# Shaping a minibinder for a fungal ABM domain

How can a small helical protein cover scattered hydrophobic side chains while satisfying the polar backbone between them? That is the problem at this site on an ABM domain-containing protein from Hermanssonia centrifuga, where strands, loops and helices all contribute to the surface.

Target sequence: MAAVLHCAEIAKFVVDRAGPISPSTRNPIRSQGRRRSCSGIEVQESQHLYLVNAWEAPENHTIAPASNVEGARGEHSVDASASNLEYHIHVHFSEEPYTALSAPLTEIVLWTLKEGSPRAKVEELLTDLMTVVNGIPTSAGMHKAGWGPVLENEKQFVVLIGWENMEAFQTAVKNSPEGRAILDQLDQHTDRLLRHVILEHDDL

Starting binder, 81 residues: MISRILEGISKEDLQRGMAFLARNGRLFVGNEGLRRSVERLAREYLRYLEEWLERGEIEEEEYEEEVERVREVLDFAERNR

Here is the predicted structure of the unmutated complex.
């Protein structure tokens, strides 16, 4: 098989008391291979909802799938450009994201490059971090980690990590001095927003 | 900083979140994935409440209030399965 792009769309909504919100997804028909559509609640703040689509695309034919629902899925669909949308980004992951998205707990980290910091250094550090994290045995509750650049903003990157539970995440960070050293270097060059989400597969 | 990564989930965040869900659970009707996610979070919160009570980090009156809040969320999620 020719090389494929591991594509993902991540939308985050902040729910208020303005009315019903039912985020939905619709992928265009261009997909070749594995797909995953999931949604869930952020553990840190329950009013934060996530919608995540992941798919594979041929490298030379990549298009972002339509993330907006044109009303075809019903009256409770939410426009991705709606006022409750906090961000809506697309990422090309270096590795398949499905295992992380299917884990009992999914860590989503949005990294933003600080002014003047070298992008290439951050890419190197994220690659090194993924190697360290993916080296954690599955018996310790680590499922899968991957990263990729945000297509909409060249200063942003995403990390997805699948964990068995919060305790596995905390233990892994505590027990990895190499990982912590890499995180310290990342903190010199980026601001990070780290959240945990309980994602469930959407019925299609 | 590493310490910020290790802080994890605060009690106050979970309590605020569950209060939000109890008041606004109807917002997730019609989305099975979100319904299951809410249900799983509520059950995990029950586990935390029991641990916090055992450790003396909350008093029995607060525990009982929060358990009732969780039951409202779970009852709503079950009725809309």

The binder's first helix lies against target F169, V173 and L183, its second reaches target V15, S46 and L49, and its third meets target I41, I198 and E200. Each trial modifies the current lead, initially this starting design. All structures and outcomes here are computed predictions, untested by experiment.

## Trial 1: F28Y and E32F

Problem: What happens when the second helix gains a hydroxyl and trades an acid for an aromatic ring?

Solution: Predicted binding is improved, and this becomes the current lead. F28 touched target I41 and L49; in a shifted pose, Y28 touches target V15 and I41 and hydrogen-bonds to the S46 backbone. E32 had no stable partner, whereas F32 covers target I21 and L49. The hydrogen bond and the hydrophobic burial may both help, but neither is tested alone.

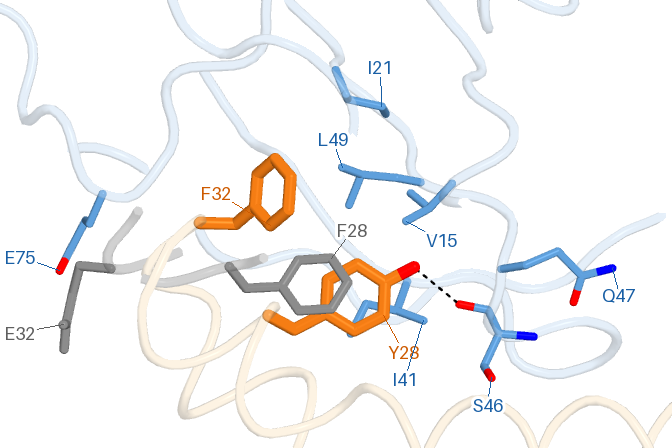
F28Y and E32F, with old side chains gray, new ones orange, and target residues including V15, I21, S46 and L49 blue. Each close-up shows one of several predicted models, with close polar atoms joined by dashes; the description keeps to bonds found in a majority of the models.

## Trial 2: F32I, R36K and R40K

Problem: Can isoleucine replace the ring while lysines replace arginines?

Solution: The modelled interface deteriorates. The binder shifts, and position 32 leaves target I21 and L49 for D202 and L204. K40 forms a salt bridge with target E200, but the hydrogen bonds from binder positions 36 and 40 to target E200 and P104 disappear, perhaps outweighing that gain.

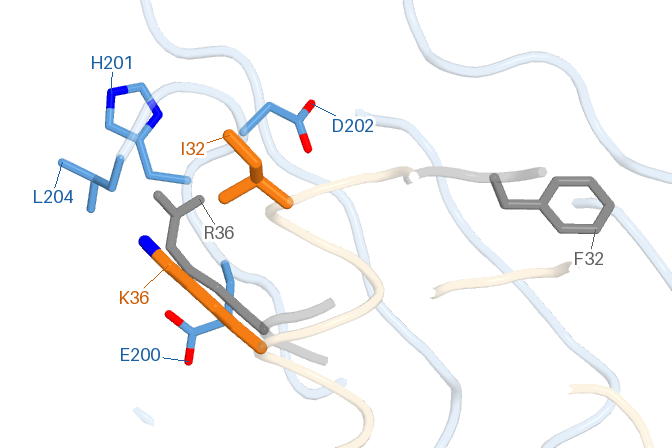
F32I and R36K near target E200, D202 and L204, with the old binder laid onto the new pose.

## Trial 3: D13K, F32D and E44V

Problem: How does the binder respond to redistributed charges?

Solution: The set is predicted to be severely damaging, and no reliable pose emerges. Binder D13 and E44 only grazed the target, while F32 covered target I21 and L49. Aspartate probably suits that oily patch poorly, though its effect is not isolated.

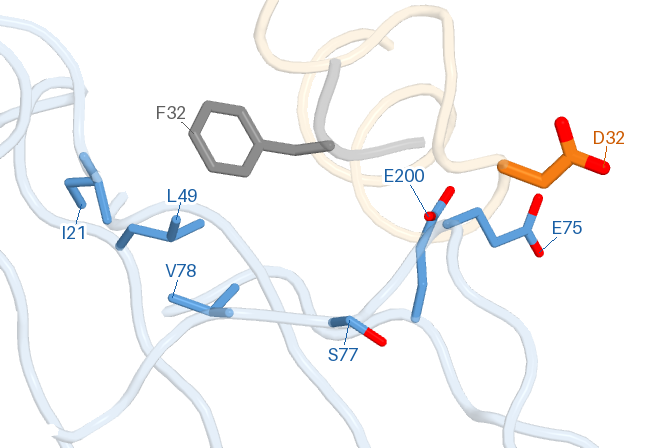
F32D laid onto the earlier pose, near target I21 and L49.

## Trial 4: R35I and Y48W

Problem: What do a branched hydrophobe and a larger ring do in the third helix?

Solution: Predicted binding is sharply reduced. Position 35 still just brushes target E200, but W48 loses the contact Y48 made with target M166. The bulkier indole may fit less well; the pose also moves, separating binder I5 from target L183.

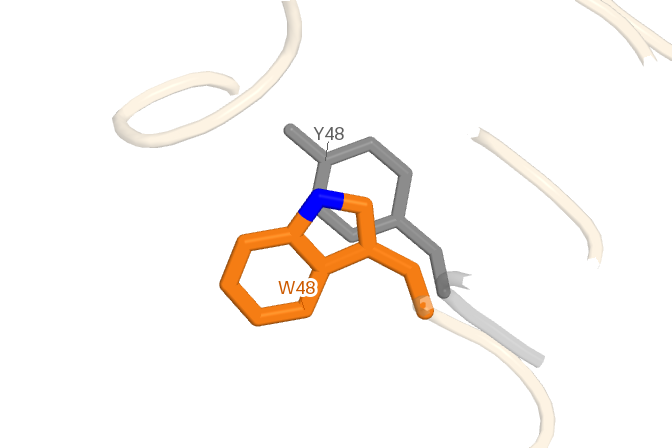
Y48W, with the old binder laid onto the new pose and no target residue close enough to draw.

## Trial 5: I9V and R47K

Problem: Do these conservative substitutions matter?

Solution: They are predicted to destabilize the complex greatly. I9, in the loop after the first helix, reached target M166, F169 and Q170; the shorter V9 keeps only M166. Position 47 has no lasting contact either way, so lost loop packing is the likelier cause.

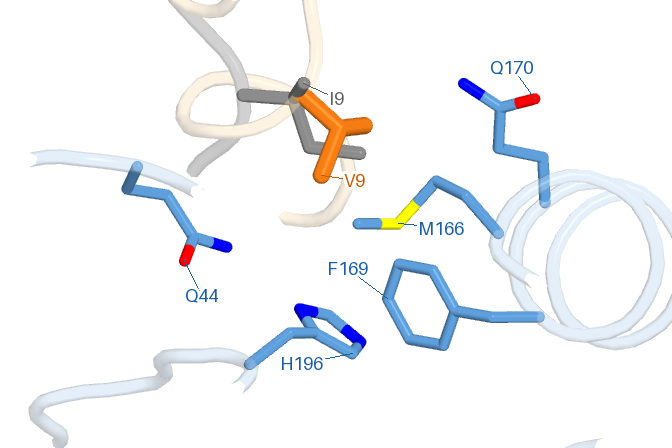
I9V beside target M166, F169 and Q170.

## Trial 6: R4K and I9F

Problem: What if position 9 grows, alongside a swap of basic residues?

Solution: The modelled interface deteriorates markedly. F9 keeps target M166 but trades F169 and Q170 for V43, while position 4 stays peripheral. Binder L6 loses target Q170 and V173, suggesting that accommodating the ring may displace the first helix.

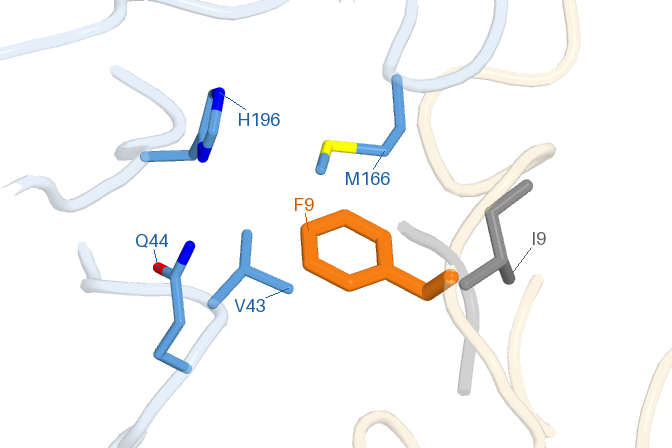
I9F near target V43 and M166, with the old binder laid onto the new pose.

## Trial 7: R4N and I9T

Problem: How do small polar residues fare at the same positions?

Solution: The pair is predicted to impair binding strongly. N4 merely skims target V173, and T9 exchanges isoleucine's partners for target Q44 as the pose shifts. Threonine is branched like isoleucine but may offer too little nonpolar surface.

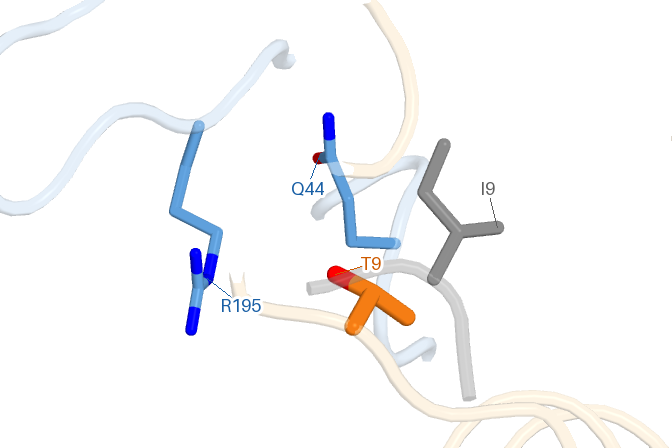
I9T near target Q44 and R195, with the old binder laid onto the new pose.

## Trial 8: I2L, L21A and F32Q

Problem: What follows from reshaping one hydrophobe, trimming another and making a third polar?

Solution: Predicted binding is greatly reduced, with no trustworthy placement of the binder. Previously, I2 touched target R180, the L21 backbone bonded to target S46, and F32 covered target I21 and L49. Losing the ring is one plausible cause among several.

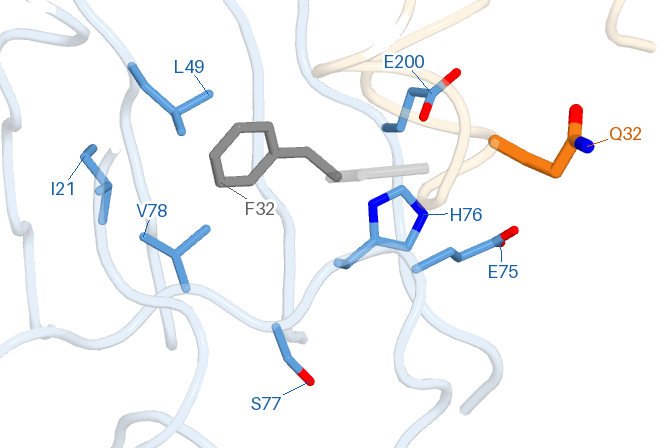
F32Q laid onto the earlier pose, near target I21 and L49.

## Trial 9: I2E, L6F and L34R

Problem: Can charges and a ring stand in for aliphatic side chains?

Solution: This combination is predicted to be highly damaging. In the current lead, I2 meets target R180, L6 meets target Q170 and V173, and L34 meets target S39. Burying charges could be costly, but without a dependable pose that remains a guess.

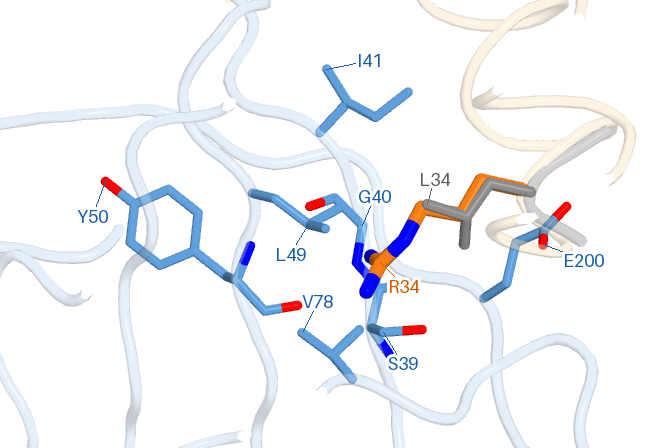
L34R laid onto the earlier pose, near target S39, I41 and L49.

## Trial 10: I9D and N24S

Problem: How does an acidic loop residue fare, together with a serine in the second helix?

Solution: The substitutions are predicted to destabilize the complex severely, leaving its arrangement uncertain. Binder N24 had no regular partner, so suspicion falls on D9, which puts a charge where isoleucine lay against target M166 and F169.

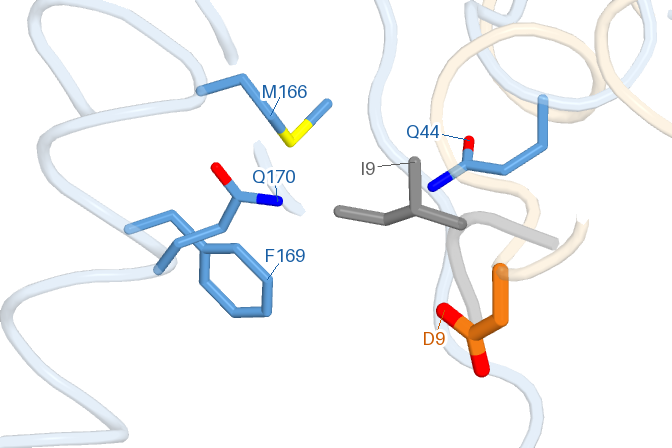
I9D laid onto the earlier pose, near target M166, F169 and Q170.

## Trial 11: G17N, V38I and D75E

Problem: What comes of enlarging residues in three different helices?

Solution: The modelled interface improves, and all three substitutions join the current lead. G17 offered only a backbone hydrogen bond to target S46. N17 bonds to the backbone of target V43, Q44 and S46 and rests against E45 and S46; an amide, both donor and acceptor, plausibly suits this loop.

I38 packs against target I41, which V38 scarcely reached, while binder position 75 still has no steady partner. Binder I9 also moves from target M166 and F169 toward V43. No substitution can be credited alone.

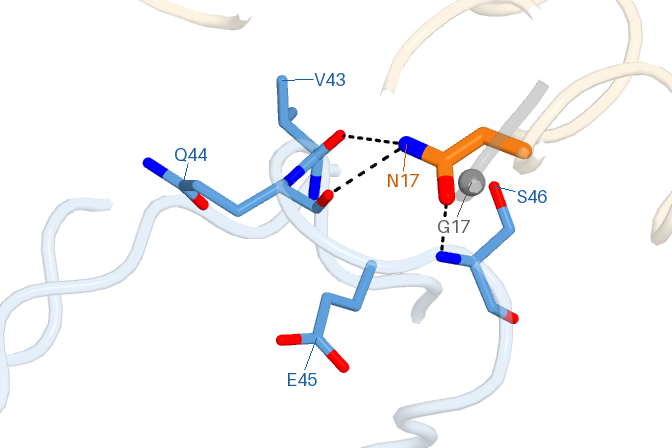
G17N beside target V43, Q44, E45 and S46.

## Trial 12: I9M, N24R and Y28E

Problem: What is the effect of a flexible hydrophobe in the loop and new charges in the second helix?

Solution: Predicted binding is drastically reduced, and no convincing pose remains. I9 had touched target V43 and Q44, and N24 had grazed target R17. Y28E removes a ring that covered target V15, I41 and L49, along with its bond to S46, which may explain part of the loss.

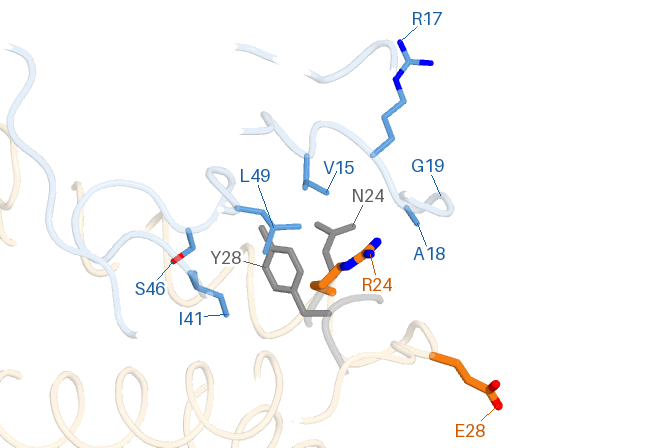
Y28E and N24R laid onto the earlier pose, near target V15, R17, I41 and S46.

## Trial 13: L34F, R36H and S37N

Problem: How does remodelling the entrance to the third helix play out?

Solution: It is predicted to impair binding substantially. The pose shifts, and F34 keeps target S39 but trades G40, I41 and E200 for L49. H36 loses a backbone hydrogen bond to target E200. N37 bonds to the target I41 backbone, replacing serine's side-chain bonds to I198 and E200. This junction may have little room for extra bulk.

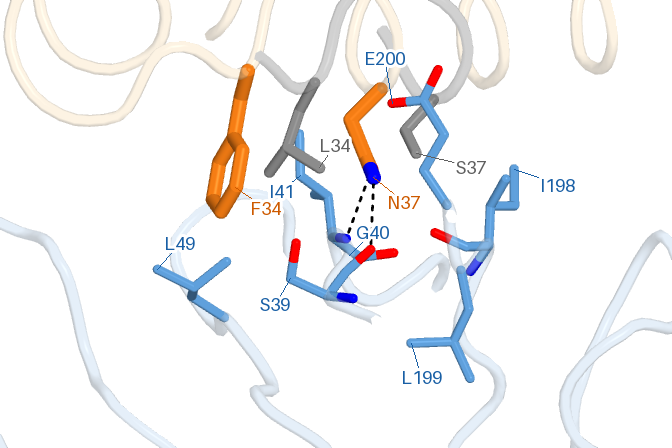
S37N and L34F near target S39, I41, I198 and E200.

## Trial 14: I2L, F20A and N24M

Problem: Can hydrophobic bulk move one helical turn while position 2 changes its branching?

Solution: The modelled interface deteriorates badly. A20 loses phenylalanine's contact with target V15, although M24 now reaches target V15, I41 and Q47. In the altered pose, L2 loses target R180 and L183, and binder I5 and L6 leave target V173. Loosening the first helix may outweigh the local gain.

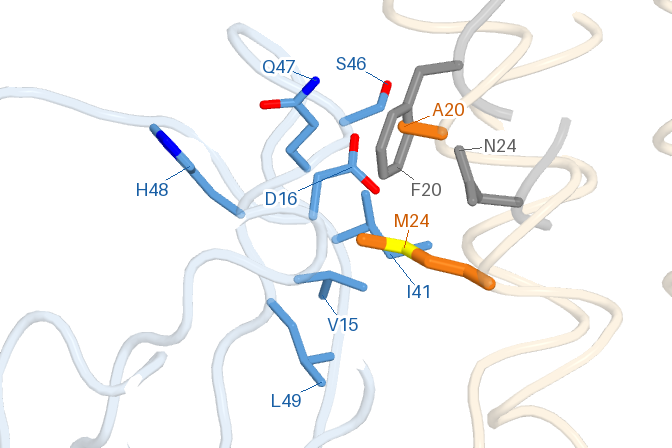
F20A and N24M near target V15, I41 and Q47.

## Trial 15: L21H and F32Y

Problem: What do polar aromatic residues bring to these positions?

Solution: They are predicted to be very damaging, with no credible pose. L21 had rested on target S46, and F32 on target I21, P23, L49 and L51. A hydroxyl may be costly in that nonpolar patch, but the histidine could equally be responsible.

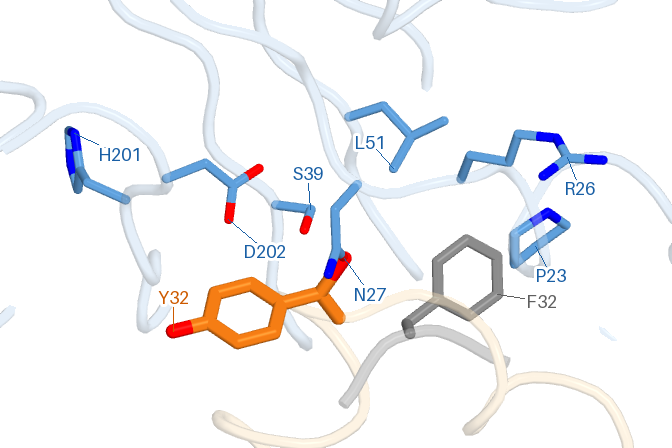
F32Y near target P23, S39 and L51.

## The design with G17N, F28Y, E32F, V38I and D75E

The best design comes from trial 11 and retains the substitutions of trial 1. Its predicted binding is greatly improved over the start, and its interface is modelled with confidence.

Final sequence: MISRILEGISKEDLQRNMAFLARNGRLYVGNFGLRRSIERLAREYLRYLEEWLERGEIEEEEYEEEVERVREVLEFAERNR

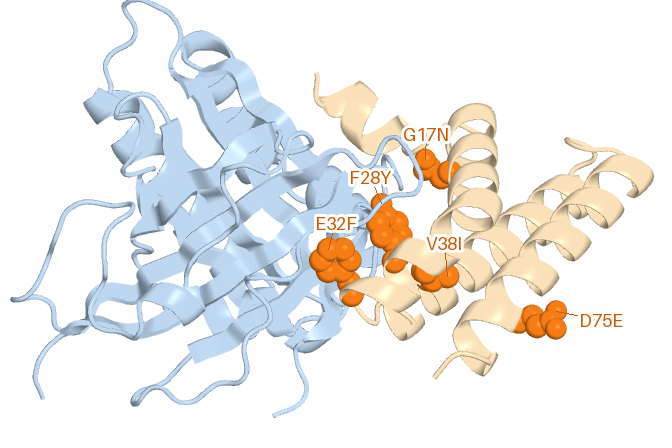
The final complex, with the target pale blue, the binder pale orange and side chains that differ from the start as orange spheres.

## What this target wants

The predictions favor hydrophobic coverage combined with hydrogen bonds to the target's backbone. In the binder's second helix, that means an amide at 17 for the target's V43–S46 loop, tyrosine at 28 to cover target V15, I41 and L49 while bonding to S46, and phenylalanine at 32 for the patch around target I21 and L49. Binder F20 and L21 add packing near target S46.

Along the target's strands, the favored binder residues are aliphatic L34, I38 and L41, with a small hydroxyl at 37 bonding to target I198 and E200. Binder R36 and R40 contact target E200 and P104, respectively. On the target's helices, the predictions favor aliphatic binder residues at 2, 5 and 6. Isoleucine looks safest at binder position 9, since every variant replacing it fares far worse.

The models argue against putting charged or polar groups at hydrophobic contacts, removing the second helix's rings, and crowding binder positions 34 and 37. Every trial combines substitutions, so these preferences for single positions remain inferences.